A glutamate flanked by hydrophobic side chains marks this site on the target, a protein adenylyltransferase. All structures and binding outcomes here are computed, and none has been tested experimentally.

Target sequence: MEVELSISAKKKTRSVSQRGVKTAEEIAEILRSQMPELSRRYKVASIGIFGSYLRGEADEESDIDLLVDLEDGDEPLTLLEFIALENHLSDLLGAKVDLVEKSALKPAIGRRILEEVQMV

Starting minibinder: QTRLDKYEKAMDRYFLRYRVPPTPEIRAAGRAAIEELAAERPDDDDDDDDDLAVAAAMKKLFKRLLRR

Folding the sequences together gives this model.
Amino acid sequence: MEVELSISAKKKTRSVSQRGVKTAEEIAEILRSQMPELSRRYKVASIGIFGSYLRGEADEESDIDLLVDLEDGDEPLTLLEFIALENHLSDLLGAKVDLVEKSALKPAIGRRILEEVQMV
Amino acid sequence: QTRLDKYEKAMDRYFLRYRVPPTPEIRAAGRAAIEELAAERPDDDDDDDDDLAVAAAMKKLFKRLLRR
């Protein structure tokens, strides 16, 4: 029984027909390893996974939903820099990233998402 | 229509956060994007998902505008 569940879970996460669909854990490991560069270059204070990848519902067409919290500073990222960060993450993870910044949302909604998100 | 008002407020928060000047051209493009978003989404009252959907729509819009 456990072997069948393990095979099914592994095949779903690594999908025989959906190569390149990473699990949330694989995404988290890659992000964790890159946090020093993300922090220095893009002022990333924290980053988390939510949406279909967190729920295990992702397929080849699913974007990787990431919530990012950027350092409060006197020079926040510009829109161009934010888009560059998103593109960098897409290249790093090998899939299209949909990056959401907490401060661009209503405070209550941003906080609620952080409570549900898997932080790296 | 009330939903469009909520979407427009979320759009305004996005513009404010990234210091996007609300020129007539940008506002028109943004309004068209949120109208398209409203037409694609089911009629429900889940405000939490609205903020996320609008943020995604604005980012997609500006990626297109920056590539011109």
């Amino acid at each position: 029984m456990e072997v069948e569940l393990s095979i099914s879970a592994k095949k779903k996460t690594r999908s025989v027909s959906q190569r390149g669909v990473k699990t949330a854990e694989e995404i988290a490991e890659i992000l964790r390893s890159q946090m020093p560069e993300l922090s220095r270059r893009y002022k990333v204070a924290s980053i988390g996974i939510f949406g279909s990848y967190l729920r295990g519902e992702a397929d080849e067409e699913s974007d990787i939903d990431l919530l990012v919290d950027l350092e409060d500073g006197d020079e926040p990222l510009t829109l161009l820099e934010f888009i560059a960060l998103e593109n960098h993450l897409s290249d790093l993870l090998g899939a299209k990233v949909d990056l959401v910044e907490k401060s661009a949302l209503k405070p209550a909604i941003g906080r609620r998402i952080l409570e549900e998100v898997q932080m790296v | 229509q009330t939903r469009l008002d909520k979407y427009e407020k979320a759009m305004d928060r996005y513009f404010l956060r990234y210091r996007v000047p609300p020129t007539p051209e940008i506002r028109a493009a943004g309004r068209a994007a949120i109208e398209e978003l409203a037409a694609e989404r089911p009629d429900d009252d889940d405000d939490d998902d609205d903020d996320l959907a609008v943020a995604a729509a604005m980012k997609k819009l500006f990626k297109r505008l920056l590539r011109r």

In this initial working design, binder R17 and Y18 on helix 1 meet that glutamate, target E101, while helix 3 reaches from target R112 to E86. All mutations are in the binder.

## Mutant 1

Would Y to L at position 18, R to H at 19 and V to H at 20 improve predicted binding? No, they are a large setback.

No reliable pose emerges. Leucine cannot reproduce binder Y18's hydrogen bond to target E101 and may fit L79 and F82 poorly, although either histidine could also contribute.

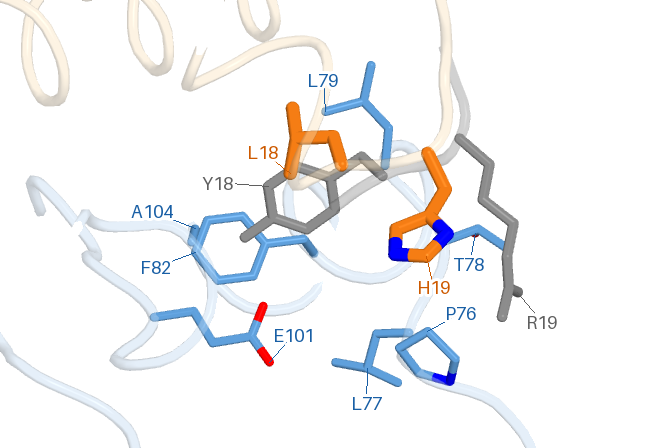
Y to L at 18 and R to H at 19 near target P76 and E101, with old side chains gray, new orange and target residues blue. Only one of the repeated predictions is pictured each time, with dashes for its possible hydrogen bonds; the description keeps to bonds found in a majority of the models.

## Mutant 2

Do D to E at position 51, A to Y at 55 and K to R at 63 undermine the working design? No, predicted binding keeps pace.

Binder Y55 adds packing against target V100, A104 and L105, while position 51 loses its hydrogen bond to target K106's backbone. These effects may cancel, and nothing is kept.

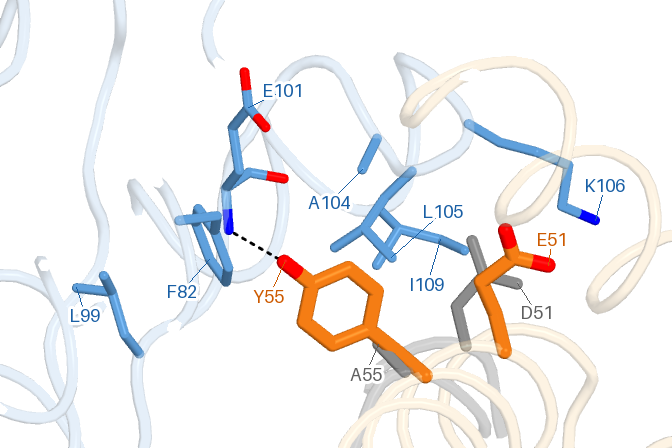
D to E at 51 and A to Y at 55, near target L105 and K106.

## Mutant 3

Are Y to I at position 14, R to I at 17, R to S at 19 and K to Y at 63 a gain, a loss or neutral? A predicted loss.

The binder's placement becomes uncertain, plausibly because R17 and K63 supply salt bridges to target E101 and E86 that uncharged replacements cannot.

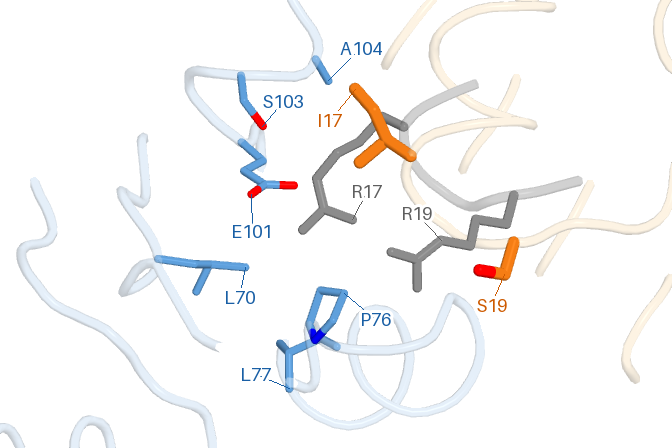
R to I at 17 and R to S at 19, near target P76 and E101.

## Mutant 4

Do Y to I at position 18, D to Y at 47, D to T at 48 and K to R at 59 enhance predicted affinity? No, it is greatly diminished.

Without a dependable pose, the cause is unclear. Removing binder Y18's hydrogen bond to target E101 and binder D48's salt bridge to target R112 may both hurt.

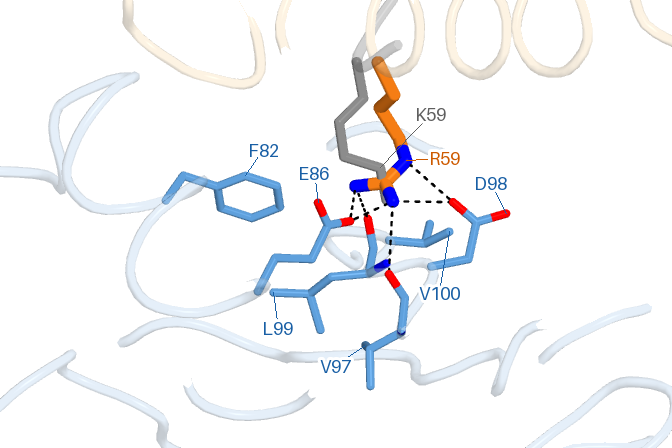
K to R at 59, near target E86 and D98.

## Mutant 5

Would R to L at position 13, V to N at 20 and K to R at 59 strengthen the modelled grip? No, it weakens sharply.

No convincing complex forms. Arginine keeps the charge but may not fit where binder K59 meets target E86, D98 and L99, though this mutation is never tested alone.

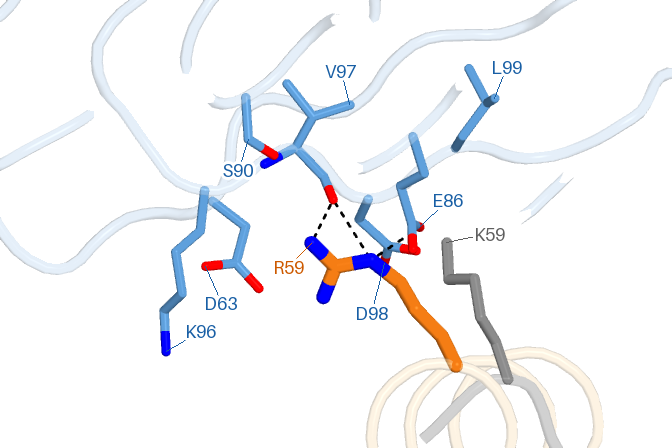
K to R at 59, near target E86, D98 and L99.

## Mutant 6

Would R to K at position 13 and R to Q at 17 improve the working design? No, they are a predicted setback.

The pose is unresolved. Lysine preserves position 13's charge, so the likelier cause is losing binder R17's salt bridge to target E101.

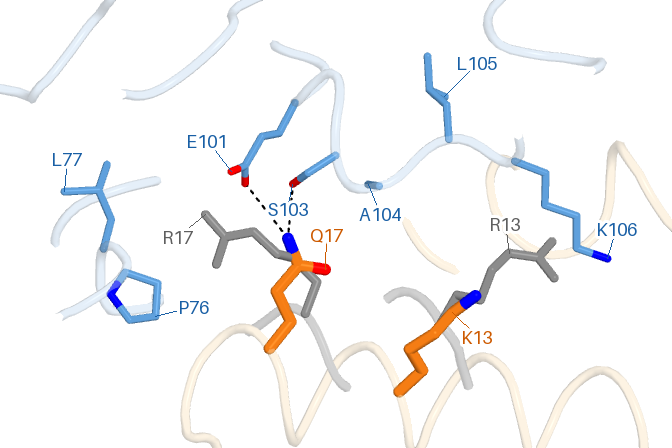
R to K at 13 and R to Q at 17, near target E101 and K106.

## Mutant 7

Do R to Y at position 17 and A to V at 55 undermine predicted binding? No, it holds level.

Binder Y17 gives up the salt bridge but hydrogen-bonds to target E101 and still rests against S103 and A104, suggesting that charge is not essential here. Binder V55 only grazes target L105. The working design stays.

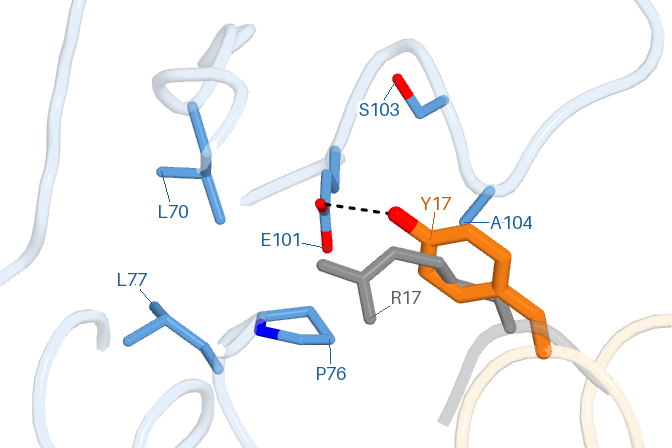
R to Y at 17, near target E101, S103 and A104.

## Mutant 8

Are D to A at position 45, D to E at 51 and K to R at 63 a gain, a loss or neutral? A predicted gain, and all are kept.

Binder R63 retains the salt bridge to target E86 and adds a hydrogen bond to N87. Binder E51 keeps only target I109, and binder A45 makes no lasting contact. No single mutation can take the credit.

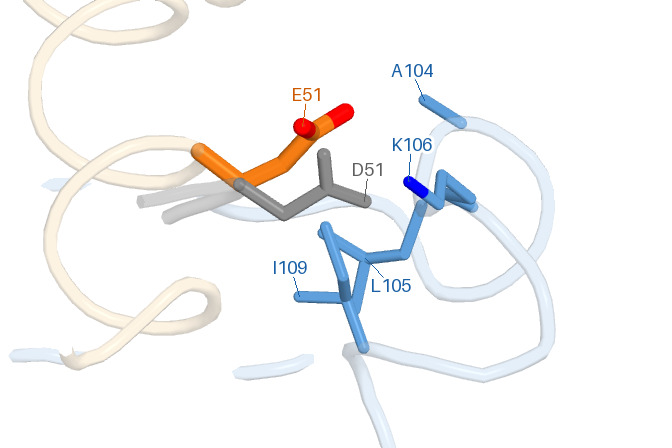
D to E at 51, near target K106 and I109.

## Mutant 9

Do A to Y at position 55 and A to K at 56 enhance predicted affinity? Yes, and both join the working design.

Both alanines offer little contact. Binder Y55 now covers hydrophobic target V100, A104 and L105 and hydrogen-bonds to E101's backbone, while binder K56 pairs with acidic target D65 and D98. Since mutant 2 also carries Y55, the gain may require the lysine.

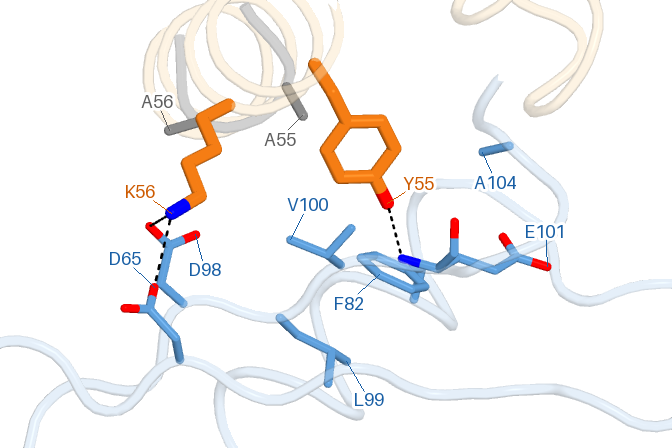
A to Y at 55 and A to K at 56, near target D65, D98 and V100.

## Mutant 10

Would R to E at position 19, E to A at 51, L to F at 52 and Y to V at 55 strengthen the modelled grip? No, it weakens greatly.

Valine forfeits binder Y55's backbone hydrogen bond and most of its packing, and binder K56 loses target D65. Binder F52 reaches target F50 and I113, apparently without compensating.

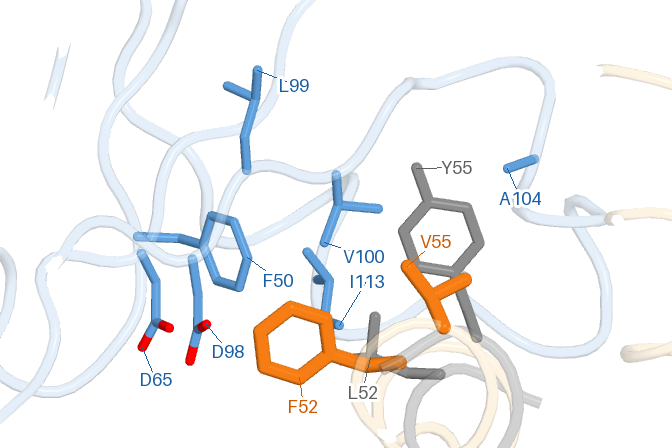
L to F at 52 and Y to V at 55, near target F50 and V100.

## Mutant 11

Would R to L at position 13, K to E at 59 and R to E at 63 improve predicted binding? No, they are a severe setback.

The binder finds no trustworthy placement. Both replaced helix 3 residues pair with target E86, so glutamates there probably turn attraction into repulsion.

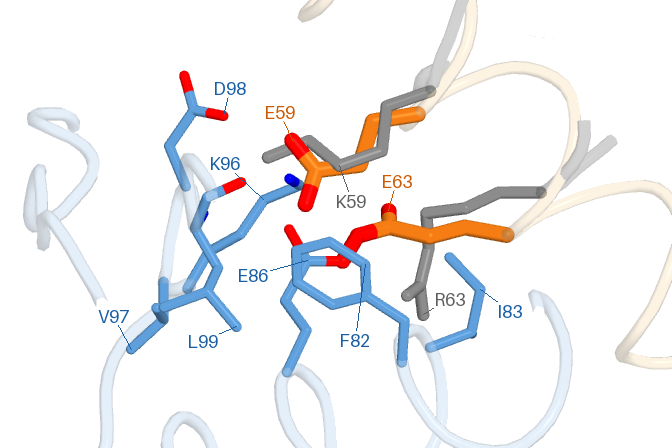
K to E at 59 and R to E at 63, near target E86 and D98.

## Mutant 12

Do A to E at position 39, D to E at 50 and R to Q at 68 undermine predicted binding? No, they build on it and are carried forward.

None of these positions touches the target consistently, before or after, so the contacts do not explain the gain.

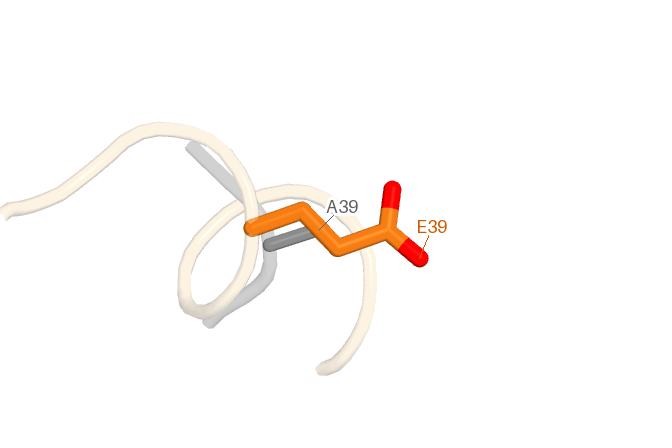
A to E at 39, with no target residue nearby.

## Mutant 13

Are D to E at position 5 and Y to F at 18 a gain, a loss or neutral? A large predicted loss.

Binder F18 still lies against target L79 and F82 but lacks the hydroxyl that bonds to E101. Position 5 has no lasting contact, making that bond the likelier cause in this background.

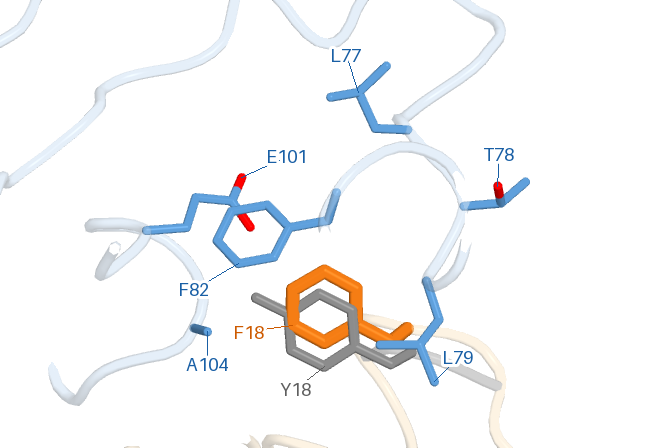
Y to F at 18, near target L79, F82 and E101.

## Mutant 14

Do D to V at position 48, Y to A at 55 and K to N at 59 enhance predicted affinity? No, it is diminished.

Salt bridges to target R112, E86 and D98 disappear, and binder A55 reaches only target V100. Added hydrophobic contact with target I113 seems insufficient in exchange.

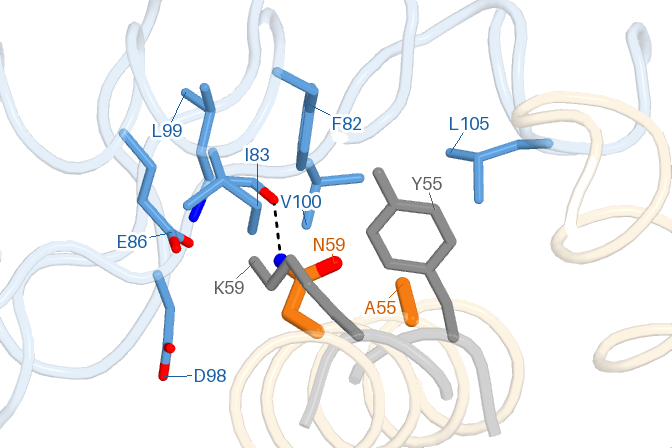
Y to A at 55 and K to N at 59, near target E86 and V100.

## Mutant 15

Would R to L at position 41, D to E at 49, K to L at 59 and R to K at 63 strengthen the modelled grip? Yes, and this becomes the working design.

Binder L59 trades lysine's salt bridges for packing against target F82, whose ring plausibly suits leucine. Binder E49 and K63 preserve bridges to target R112 and E86, and position 41 stays off the interface. Individual contributions remain unseparated.

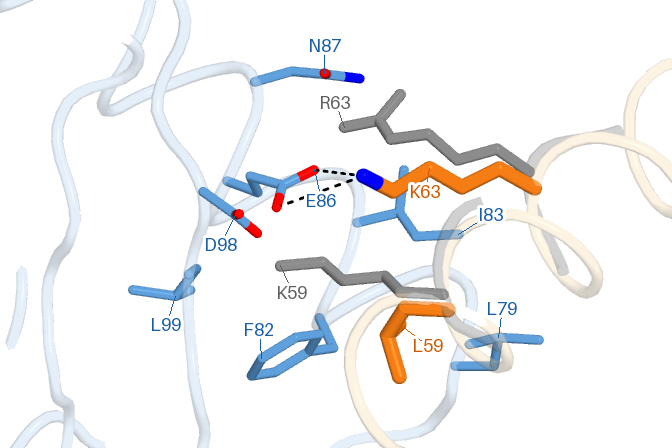
K to L at 59 and R to K at 63, near target F82 and E86.

## Mutant 16

Do Y to F at position 18, D to E at 47 and K to R at 63 undermine predicted binding? No, it keeps pace, though they are not adopted.

Binder F18 again loses the bond to target E101. New links from binder R63 to target D98 and from binder Y55 to target L99's backbone may compensate this time.

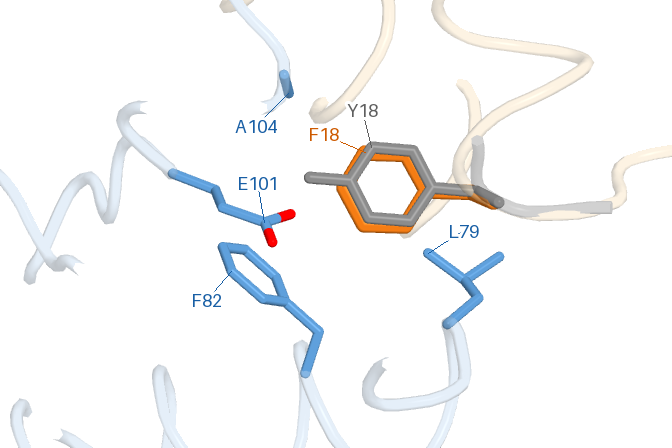
Y to F at 18, near target F82 and E101.

## Mutant 17

Do Y to E at position 14, Y to M at 18 and K to W at 63 undercut the working design? Yes, predicted binding falls steeply.

No credible pose remains. Likely contributors are the missing rings against target A104, L79 and F82 and the missing polar partners for E101 and E86.

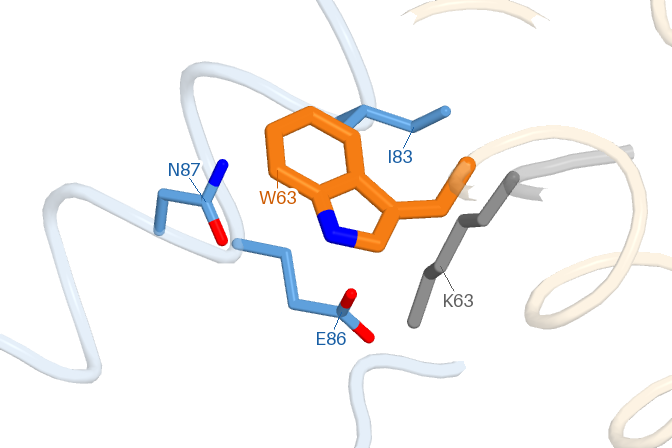
K to W at 63, near target I83 and E86.

## What the target wants

Mutant 15 is the best design overall, with predicted binding far better than the start.

Final sequence: QTRLDKYEKAMDRYFLRYRVPPTPEIRAAGRAAIEELAEELPDDADDDEEELAVYKAMLKLFKRLLRQ

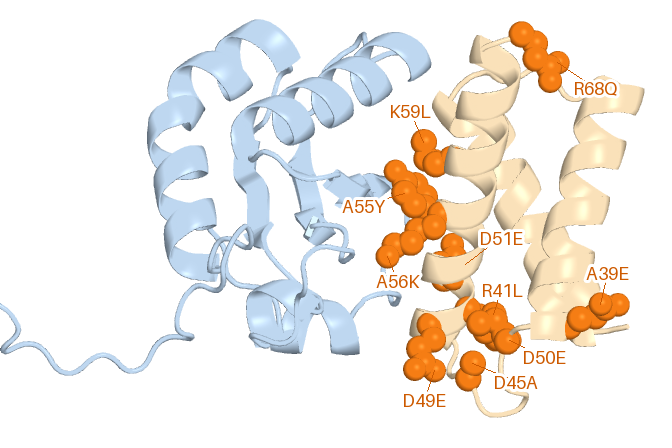
The final complex, with target pale blue, binder pale orange and mutated side chains as orange spheres.

On binder helix 1, the predictions favor partners for target E101: arginine or tyrosine at 17, and tyrosine at 18, whose ring also covers target L79 and F82. On helix 3, they favor acids at 48 and 49 near target R112, a hydrophobic middle of binder L52, Y55 and L59, and positive charges at 56 and 63 facing target D65, D98 and E86.

They disfavor designs with nonaromatic residues at 18, smaller residues replacing Y55, acids at 59 and 63, or arginine at 59, while phenylalanine at 18 depends on its background. Because every mutant combines mutations, these preferences remain inferences.